The binder covers a patch of the universal stress protein UspE from Actinomycetota that includes two helices, the strands lying between them and several nearby loops. Much of this surface is nonpolar, with histidines and charged side chains around its rim. The binder is a 70-residue minibinder in which two helices flank a pair of strands.

The target sequence, which may be one domain of the protein, is: MPTTLVLGYDGSDDGKRALAHTVDLAGHLDDGEVFVVSAYEFSIGYVPMGMTDSPLMITAEYDQHIDLVRAACEAQVADAVGQLTAAGVPAAGEAREGPAVDVLLAAAREKDAAAIVVGSHGQSVVTAAFLGSTALKLLHHSEIPVLVVPRRRA

The starting binder is: SEAAEELARLIREAAARVNAGNPDPDSRIEVIERDGRGPASLMAFINDPERFDEFKRALLDLLIERAKNR

Predicted complex (target, then binder):
């Protein structure tokens, strides 16, 4: 019976540390495998002010920006899956649109995951905070174990 | 799931092993659990990655030990 870990991955230094620890953990599980998730979301706030006065023109530029961000997240997923498979760990993954906590919880349910692994912070880091918002929300809402990989000290 | 419950149990045991060997209350591993009976856990030493390394070693040792006893 496979044991699936869900790895939340955003390509940050914290995410890369979480990936490295996930390789070790999955390698010690009975039929361990990893599902990598990279979440992306948009708001109209990503369209620079004054780029266009027309809502129709905003739509075209918005679609191009979404495509670029999606492609970046897909590349992040492919890179993480490549590292896992190179280490002998069966892996797959997806880039998914939505808030990171919602995307990770949904993936964990879909895969019947044994645990979720994330870094303590992500790309939007407040250095004074104990944990990033995604990690905090996972700890409050997950019905399965969440492993939060800490930062290395400088 | 059964795998999630088993992993949660091993996580608690690994945390207990590290905490038993560490008298410093500021370095103890906290396992966060939801109200109710669902499996949930966390261990993060945001300011002490050495304790996380100890925890991971303990967890891996437990996983290896479980595989030998199957």
């Amino acid at each position: 019976m496979p044991t699936t870990l869900v790895l939340g991955y955003d390509g940050s230094d914290d995410g890369k540390r979480a990936l490295a620890h996930t390789v070790d953990l999955a390698g010690h599980l009975d039929d361990g495998e990893v599902f990598v998730v990279s979440a992306y979301e948009f708001s109209i706030g990503y369209v620079p002010m004054g780029m266009t006065d027309s809502p129709l023109m905003i739509t075209a530029e918005y679609d191009q920006h979404i495509d670029l961000v999606r492609a970046a997240c897909e590349a992040q997923v492919a890179d993480a899956v490549g590292q896992l498979t190179a280490a002998g760990v069966p892996a797959a993954g997806e880039a998914r649109e939505g808030p990171a906590v919602d995307v990770l919880l949904a993936a964990a349910r879909e895969k019947d995951a044994a645990a979720i692994v994330v870094g303590s912070h992500g790309q939007s880091v407040v250095t004074a905070a104990f944990l990033g918002s995604t990690a905090l929300k996972l700890l409050h809402h997950s019905e399965i174990p969440v492993l939060v990989v800490p930062r290395r000290r400088a | 799931s059964e795998a999630a419950e088993e992993l949660a149990r091993l996580i608690r045991e690994a945390a207990a092993r590290v905490n038993a060997g560490n008298p410093d209350p500021d370095s103890r591993i906290e396992v966060i659990e939801r109200d109710g009976r669902g499996p949930a856990s966390l261990m993060a030493f945001i300011n002490d990655p050495e304790r996380f390394d100890e925890f991971k070693r303990a967890l891996l040792d437990l996983l290896i030990e479980r595989a030998k006893n199957r």

Every structure and outcome here is computed, so each verdict reflects a modelled interface and none comes from an experiment.

At the start, the binder's first helix rests on target Ala114, Ile144, Pro145 and Leu147, while its second runs along target His21, Leu25, His28 and Leu29. Each mutant is built from the current lead and compared with it, beginning with this design. Changes always refer to binder residues.

Arg34Asn + Ala40Leu + Leu59Phe lowers predicted affinity. The first change removes a loop's salt bridge to target Glu143. The others enlarge loop residue 40, beside target Ile144 and Pro145, and residue 59 in the second helix, beside target Leu25. Crowding is possible, but the mutant cannot be docked with confidence, so the cause stays open.

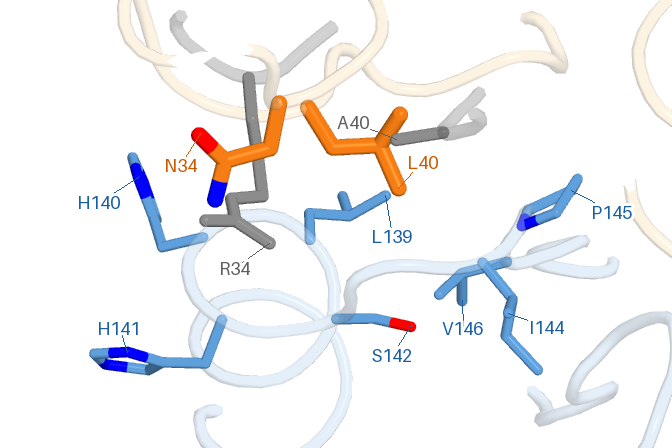
Arg34Asn and Ala40Leu near target Leu139, His140, Ile144 and Pro145, with old side chains in gray, new ones in orange and target residues in blue. Throughout, dashed lines are the polar contacts of just the one model drawn; a bond that most other predictions lack is treated as absent in the text.

With Arg34Tyr + Phe52Gln + Arg66Leu, the modelled interaction gets much weaker. The two arginines supplied salt bridges to target Glu143 and Asp30, and Phe52, in the second helix, lay against target His21, Val149 and Pro150. Giving up both charges and an aromatic ring could be costly, though no reliable binding arrangement emerges to show which loss matters.

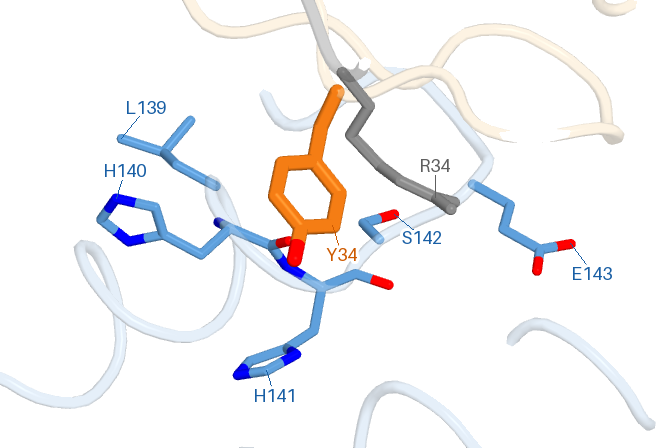
Arg34Tyr, with the mutant laid onto the earlier design's pose, near target Leu139, His140 and Glu143.

Phe45Tyr raises predicted affinity. On the second strand, the phenylalanine only grazed target Pro150, whereas the tyrosine settles against target Leu131 and Val148. The neighboring loop also adjusts: binder Arg34 trades its salt bridge for contact with target Leu139, and binder Arg37 and Ser41 hydrogen-bond to the backbone of target His140 and Ser142. The added hydroxyl has no identified partner, so the gain probably reflects better seating of this whole region. This mutant becomes the current lead.

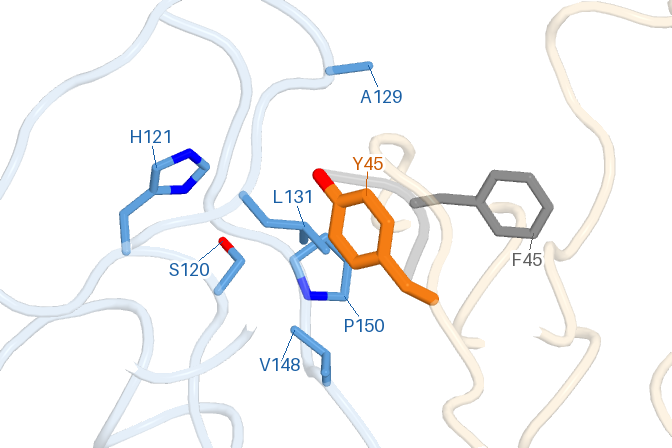
Phe45Tyr, with the old binder laid onto the new pose, near target Leu131, Val148 and Pro150.

The modelled interaction weakens with Ile32Val. This first-strand residue leans on target Leu139, and valine, one carbon shorter, hardly reaches it. Binder Arg37 also loses its hydrogen bond to target His140. In this setting, the extra carbon seems to help support the contact.

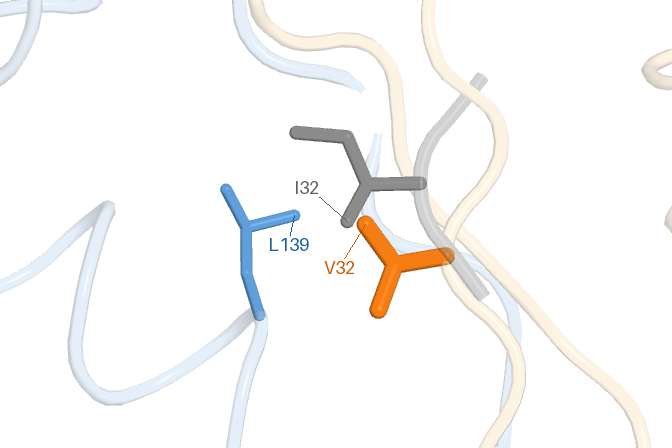
Ile32Val beside target Leu139.

Ile32Glu + Leu42Asn makes predicted affinity fall sharply. Glu32 keeps no stable contact with the target. On the second strand, Leu42 covered target Pro145 and shared a backbone hydrogen bond with target Val146, but Asn42 merely brushes them, and several contacts from the nearby loop vanish. Polar side chains are costly to bury without partners, which may explain why this pair suits a nonpolar surface poorly.

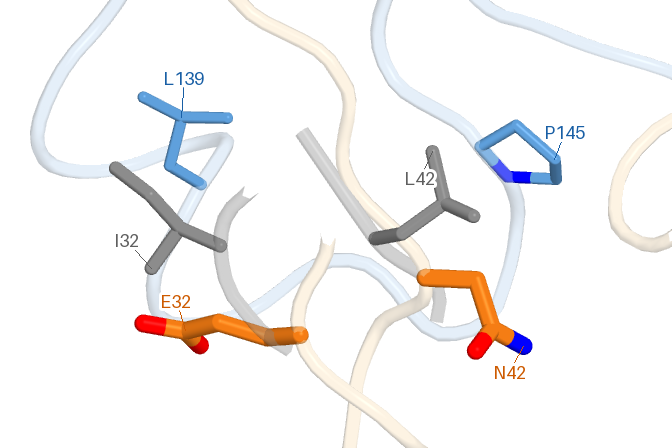
Leu42Asn and Ile32Glu near target Leu139 and Pro145.

Under Ala44Val + Ile46Thr, the modelled interaction gets stronger. Residue 44 keeps its backbone hydrogen bonds to target Val146 and Val148, which pair the binder's second strand with the target's, and now also packs against target Leu147. Valine favors strands and adds nonpolar surface. In the following loop, Thr46 skims target Phe130 and Pro150, where isoleucine skimmed only Pro150. The valine offers the clearer explanation, but neither change is tested alone. Both pass into the current lead.

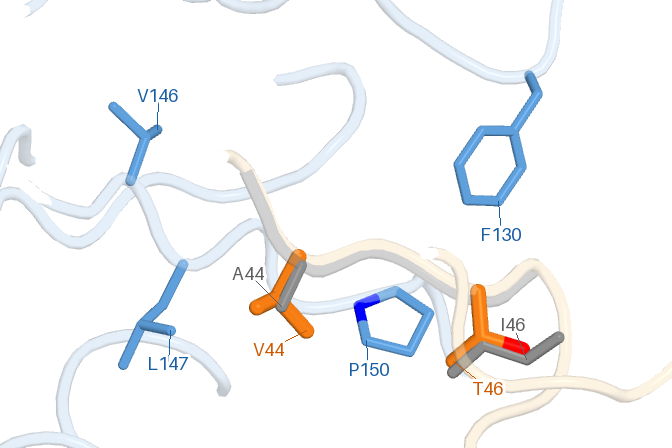
Ala44Val and Ile46Thr near target Phe130, Val146, Leu147 and Pro150.

Predicted affinity drops steeply for Ala3Gly + Met43Arg + Val44Ile. Met43, on the second strand, filled a hydrophobic pocket of target Ala135, Leu138, Leu139, Val146 and Val148, and arginine retains only Leu139. Ile44 preserves the valine's contacts, while Gly3 replaces a marginal contact residue and may loosen the first helix. A charge at the pocket is the likeliest problem, though the changes are not separated.

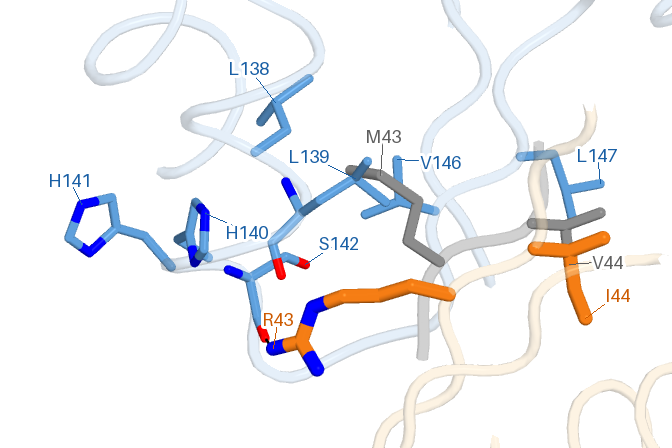
Met43Arg and Val44Ile near target Leu138, Leu139, Val146 and Leu147.

Ala40Gly + Leu60Ile leaves predicted affinity about level, and the current lead stays. Loop residue 40 only skirts the target in either form. In the second helix, Ile60 keeps target Asp24 and His28 but lets go of Leu25, apparently an affordable loss.

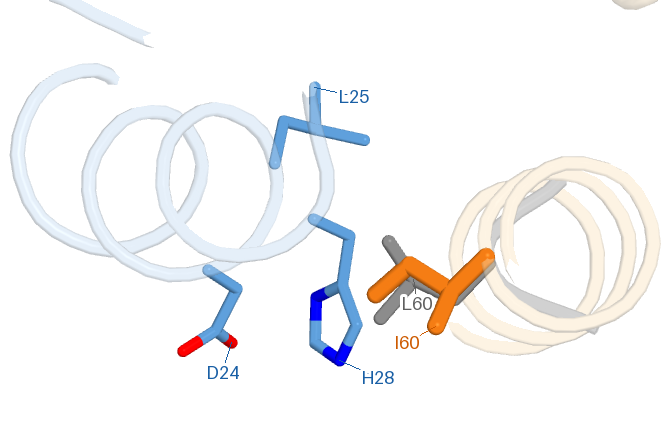
Leu60Ile beside target Asp24, Leu25 and His28.

With Met43Glu, the modelled interaction gets weaker. Glutamate still touches target Leu139, Val146 and Val148, and even hydrogen-bonds to the Leu139 backbone, but it loses Ala135 and Leu138. One hydrogen bond probably cannot repay the cost of moving a carboxylate out of water and into this pocket.

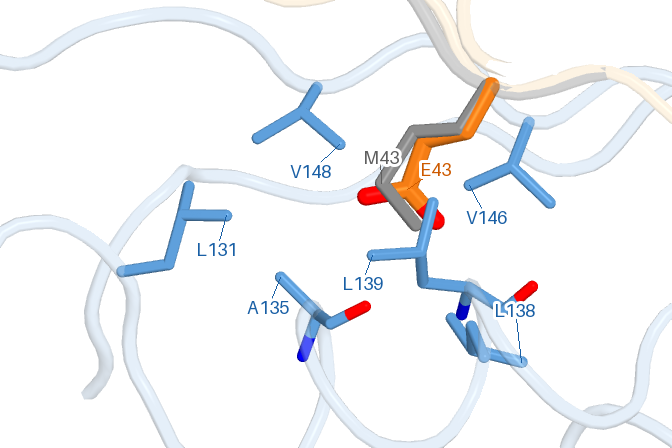
Met43Glu among target Ala135, Leu138, Leu139, Val146 and Val148.

Ala4Thr + Ile32Val + Asn47His makes little difference to the modelled interaction, so it is not adopted. Thr4, in the first helix, meets target Ala114 and Ile144 as alanine did. In the loop, His47 gives up target Phe130, while binder Arg37 gains contact with target His141. Val32 does reach target Leu139 here, suggesting that its effect depends on the rest of the design.

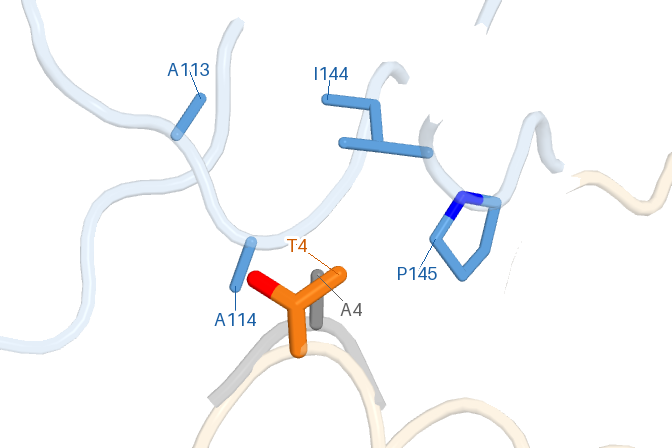
Ala4Thr near target Ala114, Ile144 and Pro145.

For Pro49Arg, predicted affinity falls a long way. The proline, at the start of the second helix, lay against target Arg152 and Arg153. Its replacement brings a positive charge close to Arg152, and binder Arg37 and Ser41 lose their hydrogen bonds to the target. Repulsion is a plausible cause, with the disturbance spreading along the interface.

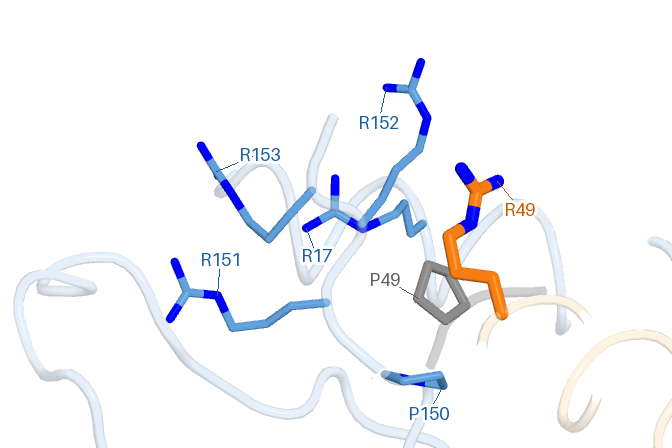
Pro49Arg near target Arg151, Arg152 and Arg153.

Met43Glu + Leu60His greatly weakens the modelled interaction. The pocket residue is again charged, and the leucine that covered target Asp24, Leu25 and His28 becomes more polar. The result is poorer than for Met43Glu alone, which suggests that His60 adds to the damage, although the complex is too uncertain for its contacts to be read.

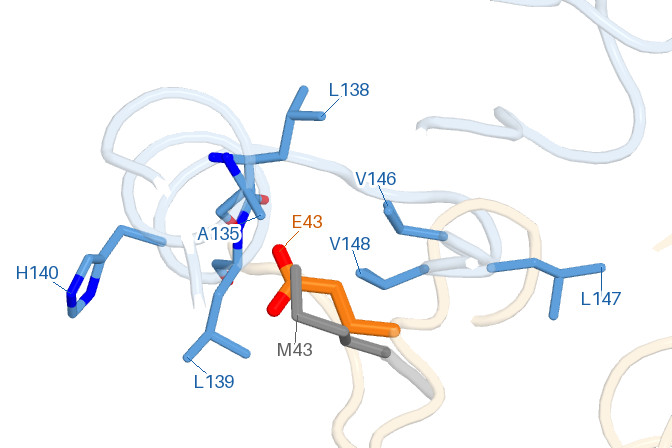
Met43Glu, with the mutant laid onto the earlier design's pose, near target Ala135, Leu139, Val146 and Val148.

Thr46Asn brings a large fall in predicted affinity. This loop residue had only glancing contact with target Phe130 and Pro150, and asparagine keeps the latter. Elsewhere, binder Met43 shifts from target Leu138 toward Leu131, and binder Arg37 loses its hydrogen bond. The direct contacts hardly explain so large an effect. Threonine and the original isoleucine both branch near the backbone, which may help shape the end of the strand.

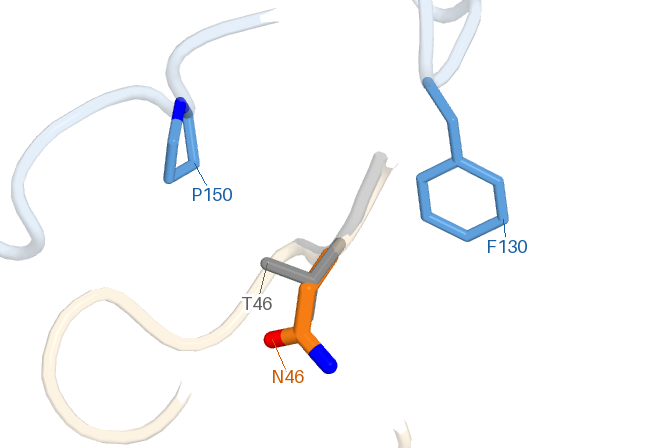
Thr46Asn near target Phe130 and Pro150.

Predicted affinity rises with Ile32Val + Met43Leu + Lys56Val. Leu43 keeps the pocket nonpolar, exchanging target Leu138 for Leu131, and Val32 stays on target Leu139. In the second helix, Val56 still rests on target His21 but surrenders the lysine's hydrogen bond to it and the salt bridge to target Asp24. Binder Asp53 now hydrogen-bonds to His21 and pairs with target Arg17, while binder Phe52 gains target Val148. Since Ile32Val was unfavorable alone, the benefit more likely involves the other two changes, whose shares are unknown. All three enter the current lead.

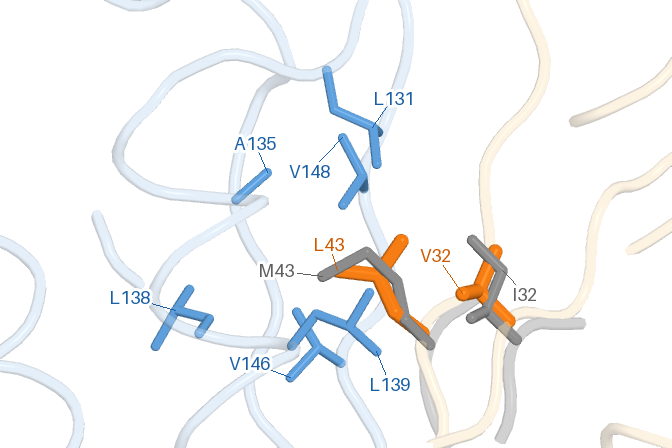
Met43Leu and Ile32Val near target Leu131, Ala135, Leu139, Val146 and Val148.

Leu60Ile, now on its own, holds predicted affinity roughly steady and is not kept. Isoleucine again loses target Leu25, which binder Val56 picks up, and a few other contacts shift. Either nonpolar side chain seems adequate for covering target Asp24 and His28.

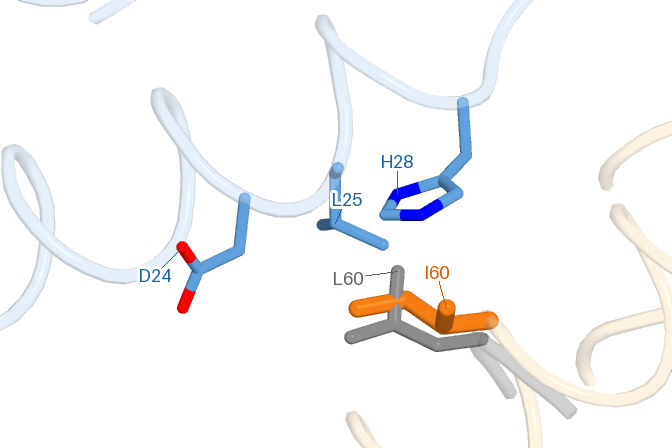
Leu60Ile next to target Asp24, Leu25 and His28.

The modelled interaction is essentially unchanged by Pro49Ala, and the proline stays. Alanine touches only target Arg152, where proline spanned Arg151 to Arg153. The ring therefore looks dispensable, which suggests that the earlier arginine suffered from its charge or bulk.

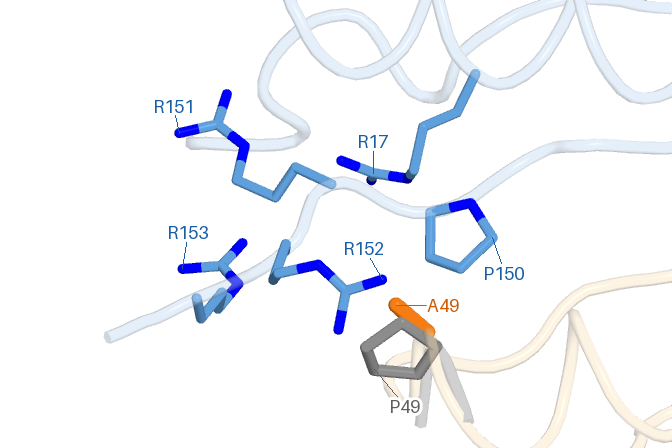
Pro49Ala near target Arg151, Arg152 and Arg153.

Arg37His + Asp48Tyr gives about the same predicted affinity as the current lead, which remains in place. Both changes lie in loops. His37 drops the hydrogen bond to the backbone of target His140, but binder Arg34 takes it over, perhaps compensating. Tyr48, like the aspartate, sits at the fringe of target Pro150.

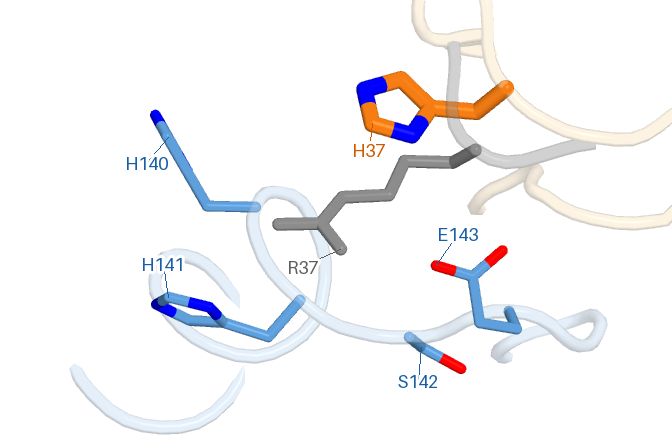
Arg37His near target His140, His141, Ser142 and Glu143.

With Arg34Met + Ala40Met + Leu63Ser, predicted affinity falls. Met34 keeps target Leu139 and adds His140, and Met40 remains peripheral, although binder Ser41 loses contact with target Glu143. In the second helix, Leu63 lay against target His28 and Leu29, which the small, polar serine scarcely reaches. That lost packing is the most evident cost, though it is not isolated from the other changes.

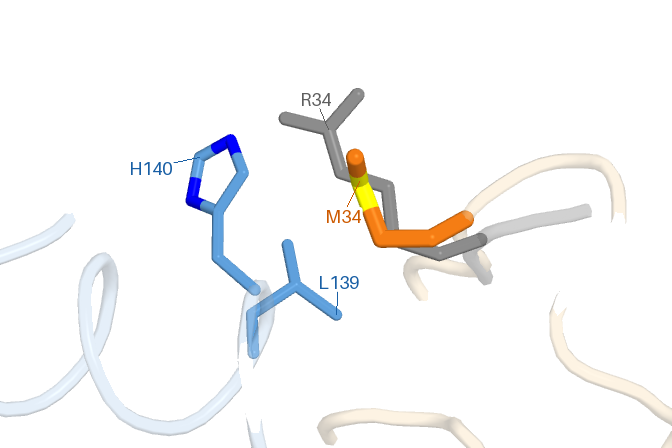
Arg34Met beside target Leu139 and His140.

The best design overall carries Ile32Val + Met43Leu + Ala44Val + Phe45Tyr + Ile46Thr + Lys56Val. Its modelled interaction is much stronger than the starting binder's, and its interface is predicted with confidence.

Its sequence is: SEAAEELARLIREAAARVNAGNPDPDSRIEVVERDGRGPASLLVYTNDPERFDEFVRALLDLLIERAKNR

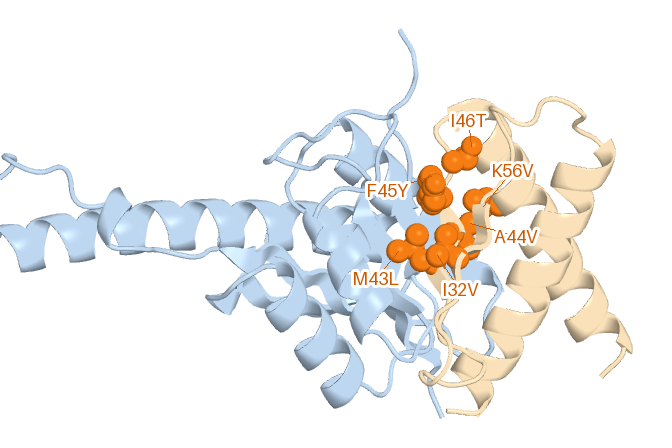
The whole final complex, with the target in pale blue, the binder in pale orange and side chains that differ from the start as orange spheres.

For this target, the predictions favor a binder strand that pairs through its backbone with target Val146 and Val148 and carries hydrophobic side chains on both faces. That means leucine at binder position 42 over target Pro145, leucine or methionine at 43 in the pocket by target Leu139, valine at 44 against target Leu147, and tyrosine at 45 by target Leu131. Threonine suits position 46, and a branched nonpolar residue at 32 helps cover target Leu139.

Along the second helix, the favored design uses Phe52, Val56, leucine or isoleucine at 60, and Leu63 to cover the target from His21 to Leu29, though only position 60 is tested singly. Polar contacts sit around the rim, where binder Asp53 meets target Arg17 and His21, and a loop arginine reaches the backbone of target His140. The predictions disfavor a charge at 43, arginine at 49 beside the target's own arginines, and asparagine at 46. Less certainly, because those changes come in combinations, they also disfavor polar replacements at 32, 42, 52, 60 and 63.